# Side-chain changes in a minibinder against pyridoxine 5'-phosphate synthase

The target is pyridoxine 5'-phosphate synthase from Gammaproteobacteria.

Target sequence: MFIDPKEQQIDAAVEIGTPFIEIHTGAYADAKSELKQQEEFKRIKQAISYATEKKIKVNAGHGLTYHNVQRIPQLPDIYELNIGHAIIGRALFSGMATAVTDMKKILREARC

Starting binder sequence: SPPPLRLRIRFEVEYKVGDGRSGVLRDSVPLLADDDGDDPRTAREATRALLVLFAEAARRSRAAQ

Here is the predicted structure of the unmutated complex.
Amino acid sequence: MFIDPKEQQIDAAVEIGTPFIEIHTGAYADAKSELKQQEEFKRIKQAISYATEKKIKVNAGHGLTYHNVQRIPQLPDIYELNIGHAIIGRALFSGMATAVTDMKKILREARC
Amino acid sequence: SPPPLRLRIRFEVEYKVGDGRSGVLRDSVPLLADDDGDDPRTAREATRALLVLFAEAARRSRAAQ
């Protein structure tokens, strides 16, 4: 279930009884300035905390790349990251194995 | 230690048919993102899934002609 990082949408997910939600990271990924990116990161962080208090497992995705993903796995309550075209695009140049290894390294380092 | 993080690799393949209409096929492959190992099997599974999607997109593009 894809939702924006807003308490009202999380409350709707609780009402339905869904075990998982996916917080849409598009506004974070599309941010054109450091200030806007920080604002959108803060919204994601607050939404994850709110959903976790409500016992909902939280995935995140949309628009994440090798250049903007690093802060997201630092949020410890994320269950799954969903990444698409960035990995495939890199794999066209490096091969799939290297593209996957590089992303896993970024995610591991963020969780250290 | 922090809980395990999972990574899901999402694939989208857009195809076009001869009359200009288009479609999108989607699939994904899950994996455990913060394990210690480089697992070449995961990369092979992701590649296989993408190739299957390309083959199906090509078939749909041909079938619409």

All structures and binding outcomes here come from computational prediction, not from measurement.

## 1. D39V

Binder D39, in the helix, has no consistent contact with the target. The D39V variant is predicted to bind more strongly than the starting design. Valine rests against target A97 and V100, and the backbone of binder D35 gains a hydrogen bond to target K104. A small hydrophobic side chain probably suits this nonpolar patch better than a carboxylate does. This design becomes the running best.

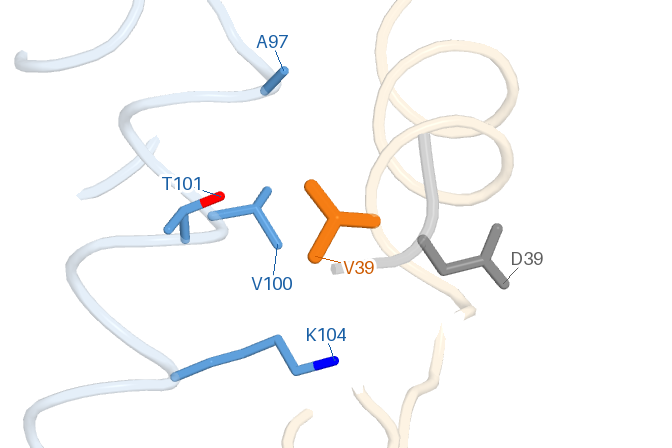
D39V beside target A97, V100, T101 and K104, with the old side chain gray, the new one orange and target residues blue. Dashes in these pictures mark polar contacts in a single prediction; the text follows the consensus of the predictions, so the two can differ.

## 2. R8S+V39G

Binder R8, in the first strand, forms a salt bridge with target E80 and touches N82, while binder V39 covers target A97 and V100. Introducing R8S+V39G sharply lowers predicted affinity. Serine retains the backbone hydrogen bonds to target L81 and I83 but replaces the salt bridge with a hydrogen bond, and glycine only grazes target K104. Lost charge pairing and lost hydrophobic contact may both contribute. Neither change is kept.

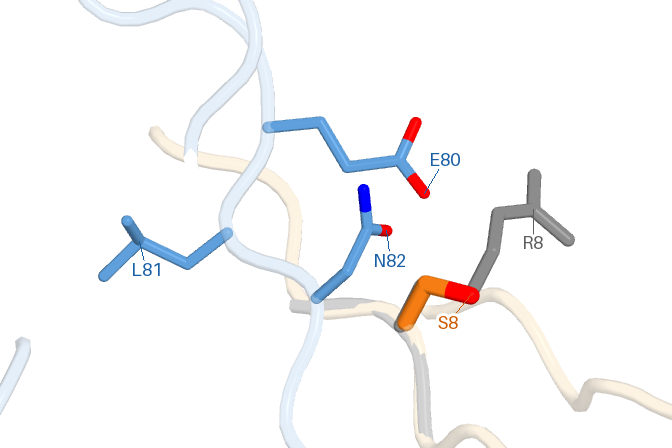
R8S with target E80, L81 and N82.

## 3. L7V

Binder L7, in the first strand, lies against target I83 and L107. The predicted consequence of L7V is preserved binding. Valine touches both residues and target L81, so a smaller aliphatic side chain appears adequate. Elsewhere, binder L31 and T42 gain contact with target V100, while binder R6 loses its hydrogen bonds to target Y79. The running best retains leucine.

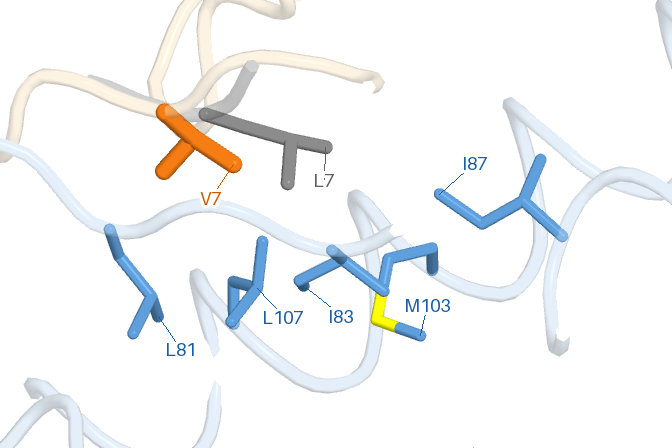
L7V with target L81, I83, I87, M103 and L107.

## 4. R8I+D36E

Binder R8 pairs with target E80, and binder D36, in the loop before the helix, pairs with target R108. The R8I+D36E substitutions reduce computed affinity. Isoleucine keeps the packing and backbone bonds but cannot form a salt bridge, whereas glutamate still bridges to R108. The missing charge at position 8 is the likelier cause, although binder R6 picks up a bridge to E80 and this design does not separate the changes. Both are dropped.

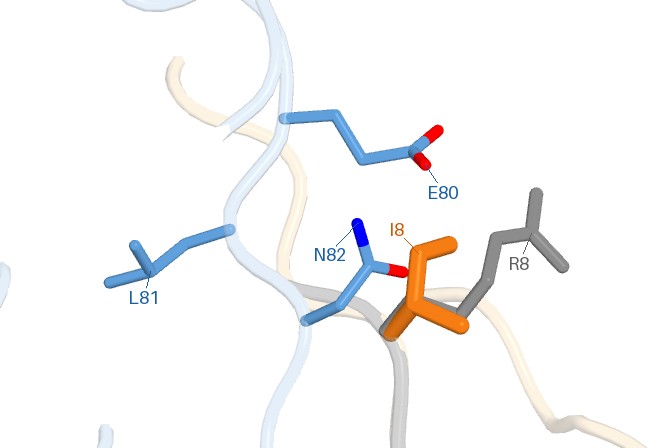
R8I with target E80, L81 and N82.

## 5. L7I

Binder L7, which contacts target I83 and L107, is changed to its isomer. The prediction places L7I level with the running best. Isoleucine keeps the L107 contact but loses I83, and binder R6 again gives up its hydrogen bonds to target Y79. Together with L7V, this suggests that the site accepts several aliphatic shapes. Leucine stays.

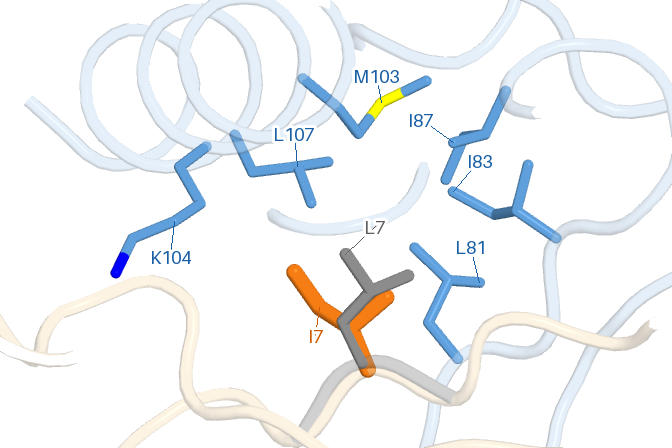
L7I with target L81, I83, I87, M103, K104 and L107.

## 6. D34S

Binder D34, a loop residue, makes only marginal contact with target R108. With D34S included, the binder is expected to track the running best closely. Serine is just as peripheral, so the aspartate's charge probably contributes little despite the nearby arginine. The change is not carried forward.

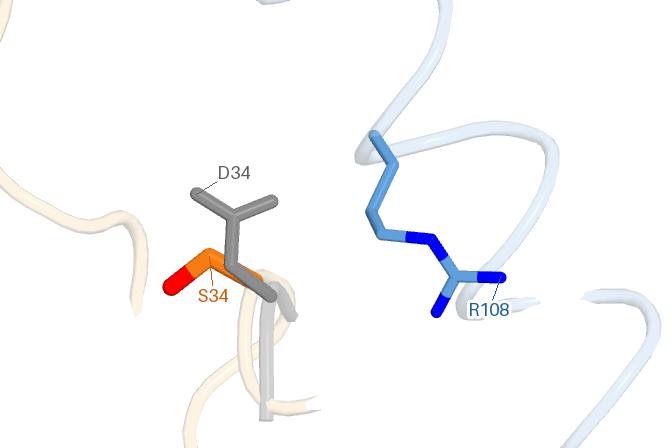
D34S with target R108.

## 7. A46F

Binder A46, in the helix, sits against target M96. Assessed for binding, the A46F variant is predicted to hold the target less strongly than the running best. Phenylalanine touches M96 and reaches target I88, while binder L50 loses its own contact with I88. The rigid ring may be too bulky for the helix to settle against this surface. Alanine is retained.

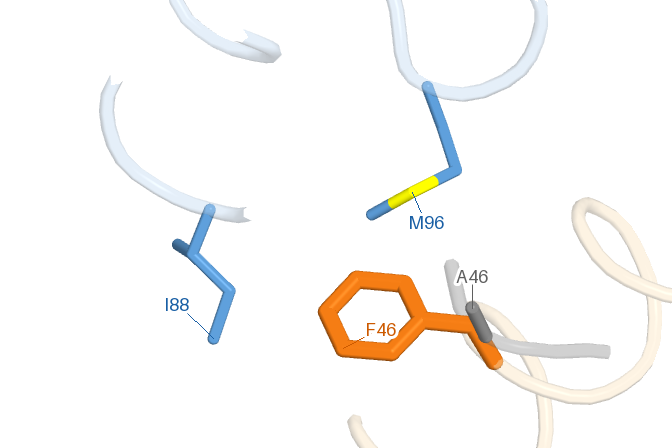
A46F with target I88 and M96.

## 8. T42V

Binder T42, also in the helix, lacks a stable partner on the target. Introducing T42V raises predicted affinity. Valine meets target V100, and the exchange of a hydroxyl for a methyl plausibly extends the hydrophobic face beside binder V39. Target K104 also gains a salt bridge from binder D38 and a hydrogen bond from the backbone of binder L32, although binder R6 loses its hydrogen bonds to target Y79. T42V joins D39V in the running best.

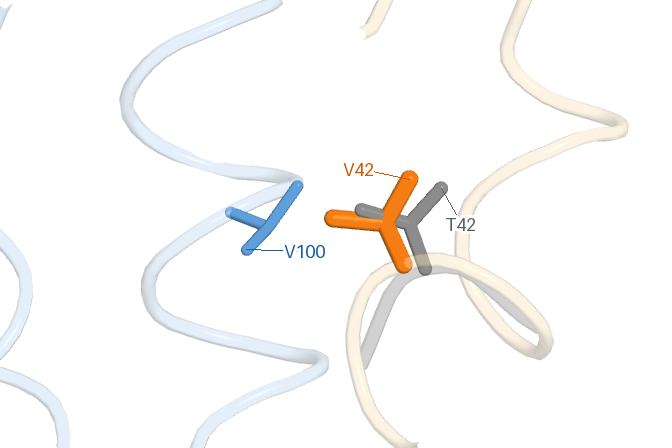
T42V with target V100.

## 9. R10Q

Binder R10, in the first strand, forms a salt bridge with target E22, touches N82 and bonds to the backbone of I83. The computed consequence of R10Q is essentially unchanged binding. Glutamine keeps the N82 contact and the backbone bond but not the salt bridge, which suggests that this charge pair is dispensable. The running best keeps arginine.

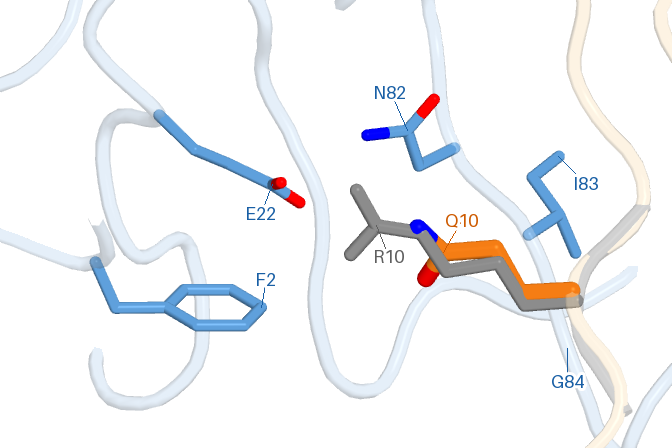
R10Q with target F2, E22, N82, I83 and G84.

## 10. D38I

Binder D38, the last loop residue before the helix, forms a salt bridge with target K104. The D38I substitution greatly reduces predicted affinity. Isoleucine scarcely reaches the lysine, and binder V42 loses contact with target V100. New contacts along the first strand do not compensate. The aspartate probably both complements the lysine's charge and helps position the start of the helix. D38 is retained.

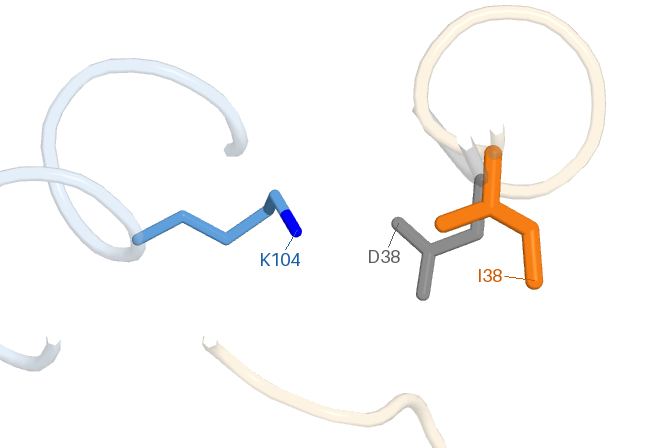
D38I with target K104.

## 11. L31T

Binder L31, in the second strand, leans on target K104. The prediction places L31T above the running best. Threonine maintains that contact and adds a hydrogen bond to the lysine, while binder I9 gains contact with target V100. The likely advantage is that threonine offers K104 a polar partner, which the leucine side chain cannot. The running best now carries D39V+T42V+L31T.

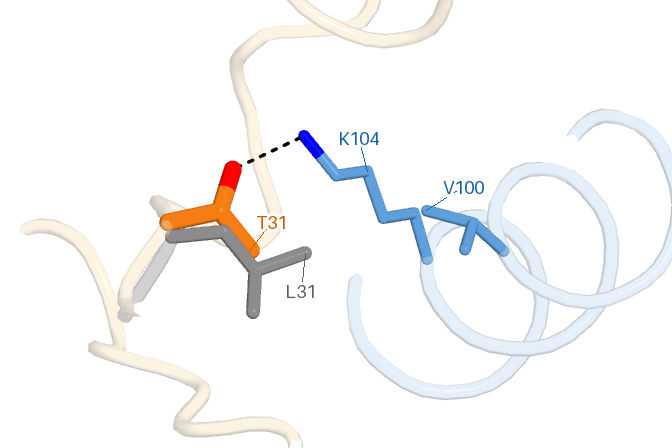
L31T with target V100 and K104.

## 12. A43M

Binder A43, in the helix, fits against target M96 and A97. With A43M included, the binder is expected to underperform the running best. Methionine touches only M96, and binder L50 loses contact with target I88. The helix probably approaches the target too closely here to accommodate a long side chain. Alanine stays.

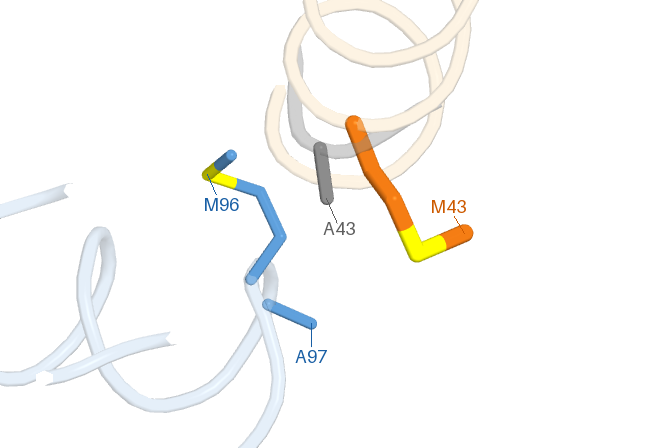
A43M with target M96 and A97.

## 13. A46G

This design removes the methyl group with which binder A46 touches target M96. The A46G variant is predicted to bind about as strongly as the running best. Glycine makes almost no contact with M96, so the methyl appears to add little. The change is not adopted.

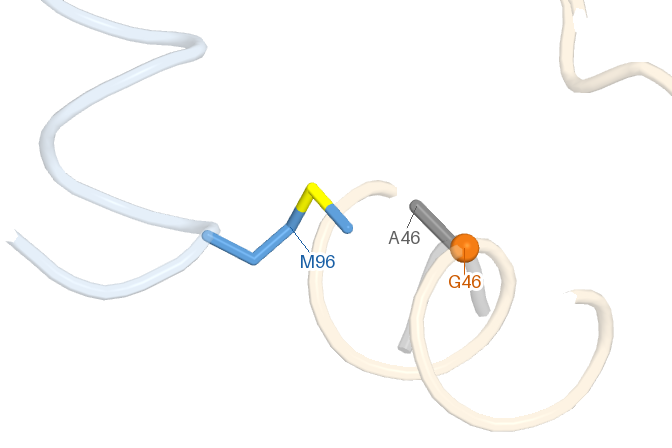
A46G with target M96.

## 14. D36E

Binder D36, the salt-bridge partner of target R108, is now changed on its own. Introducing D36E leaves predicted affinity about the same. Glutamate preserves the bridge and lies along the arginine, while the backbone of binder A33 loses a hydrogen bond to it. Either acid seems to serve, which points to R8I as the harmful change in design 4, though the surrounding sequence now differs. The running best is unchanged.

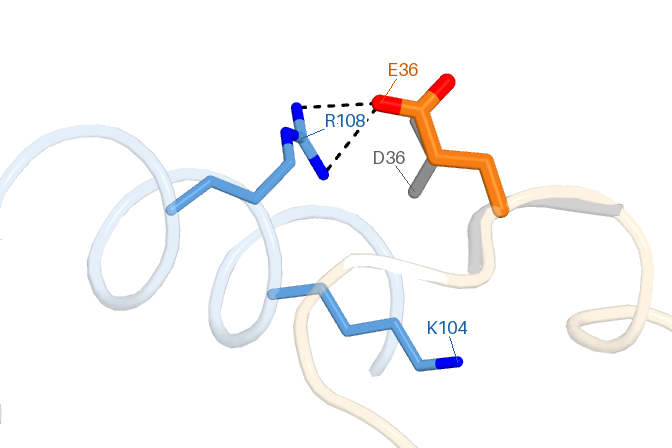
D36E with target K104 and R108.

## 15. F11I+D36L

Binder F11, in the first strand, rests on target I88, and binder D36 pairs with target R108. The F11I+D36L substitutions enhance computed affinity. Isoleucine only brushes I88, while leucine gives up the salt bridge and lies against target K104 and R108. Binder R6 regains a backbone bond to target Y79. Binder L50 loses its I88 contact, so that loss alone is unlikely to explain designs 7 and 12.

Leucine may benefit from covering the aliphatic stems of the two basic residues, but neither change is tested alone, so neither can take the credit. Both enter the running best.

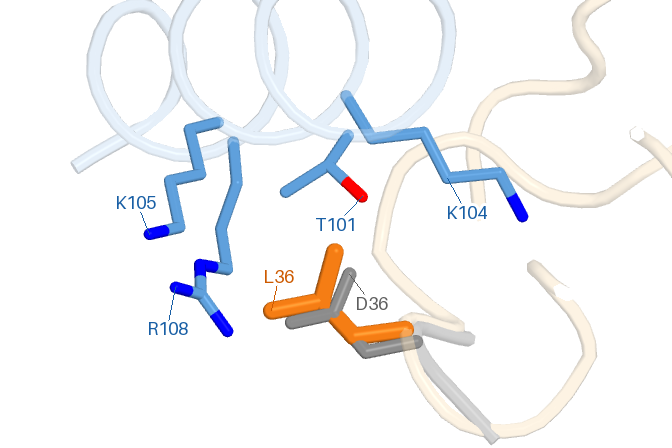
D36L with target T101, K104, K105 and R108.

## 16. A46M

Binder A46, next to target M96, receives a long, flexible side chain. The modelled consequence of A46M is preserved binding. Methionine touches target M96 and V100, and binder V39 also gains contact with V100, without evident benefit. Since glycine and methionine are both tolerated, the penalty for phenylalanine may reflect its rigid, broad shape. Alanine remains in the running best.

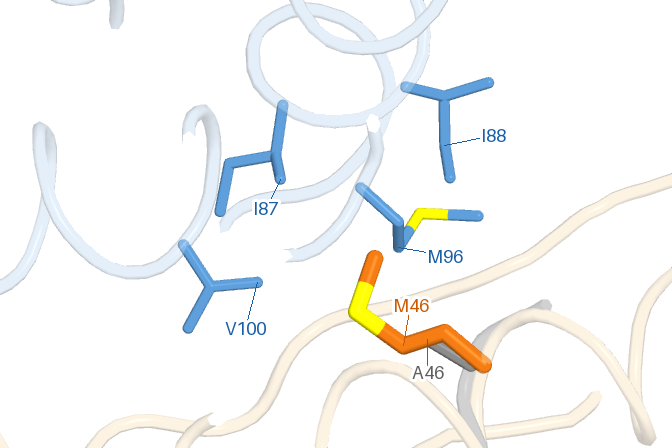
A46M with target I87, I88, M96 and V100.

## 17. I9D

Binder I9, in the first strand, contacts target I87 and V100. The prediction places I9D far below the running best. No reliable bound arrangement emerges, so the aspartate's contacts cannot be described. A reasonable inference is that burying a charge among these hydrophobic residues is costly enough to disrupt the interface. Isoleucine is retained.

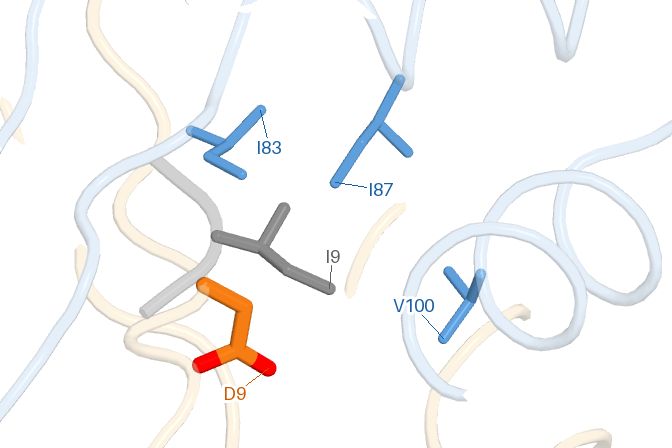
I9D with target I83, I87 and V100.

## 18. R6F

Binder R6, in the first strand, pairs with the backbone of target Y79 and L81, makes a further hydrogen bond to Y79, and lies against Y79 and E80. With R6F included, the binder is expected to match the running best closely. Phenylalanine keeps the backbone pairing and packing but loses the extra hydrogen bond, and binder L5 gains contact with target E80. Strand pairing seems to matter more here than charge. The change is not kept.

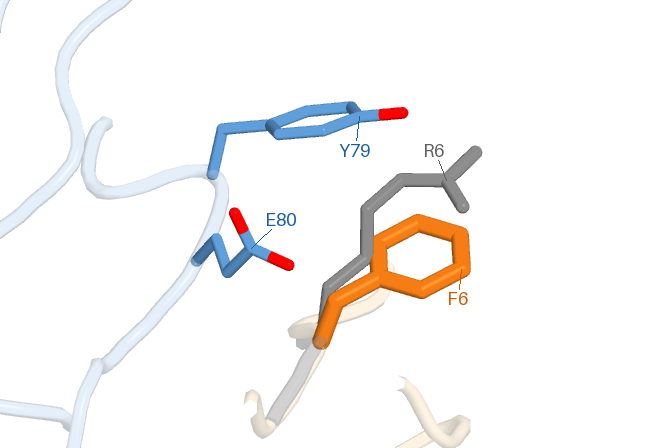
R6F with target Y79 and E80.

## The best design and what the target favors

The best design overall carries F11I+L31T+D36L+D39V+T42V. It is predicted to bind far more strongly than the starting design, and its interface is modelled with confidence.

Final binder sequence: SPPPLRLRIRIEVEYKVGDGRSGVLRDSVPTLADDLGDVPRVAREATRALLVLFAEAARRSRAAQ

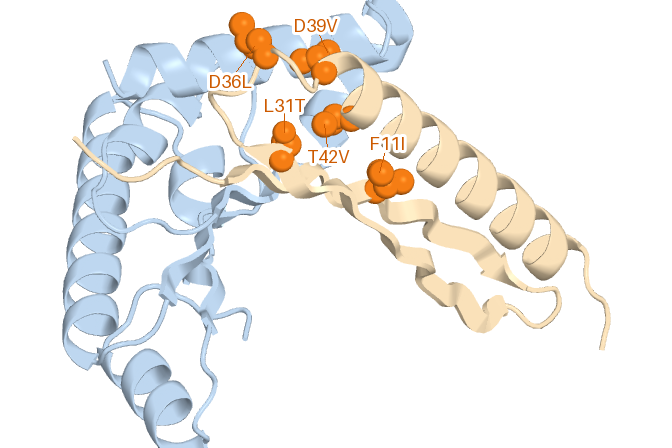
The whole final complex, with the target pale blue, the binder pale orange and the side chains that differ from the start as orange spheres.

The predictions favor a binder strand whose positions 6, 8 and 10 pair with the backbone of target Y79, L81 and I83. Along this strand, they favor a hydrophobic residue at position 9, facing target I87 and V100, and accept leucine, valine or isoleucine at position 7. Arginine is probably preferred at position 8, opposite target E80, although it is only ever replaced alongside another change. The charges at binder positions 6 and 10 appear optional.

On the binder helix, the predictions favor compact nonpolar side chains against target M96, A97 and V100: valine at positions 39 and 42, and alanine at 43. Position 46 accepts glycine, alanine or methionine. Around target K104, they favor polar partners, namely threonine at binder position 31 and aspartate at 38. Leucine at binder position 36, against target K104 and R108, is favored in combination with isoleucine at 11.

The changes to avoid, according to the predictions, are above all an acid at binder position 9, a hydrophobic replacement for D38, and trimming R8 and V39 together. A long side chain at position 43 or an aromatic ring at 46 carries a smaller but clear predicted cost.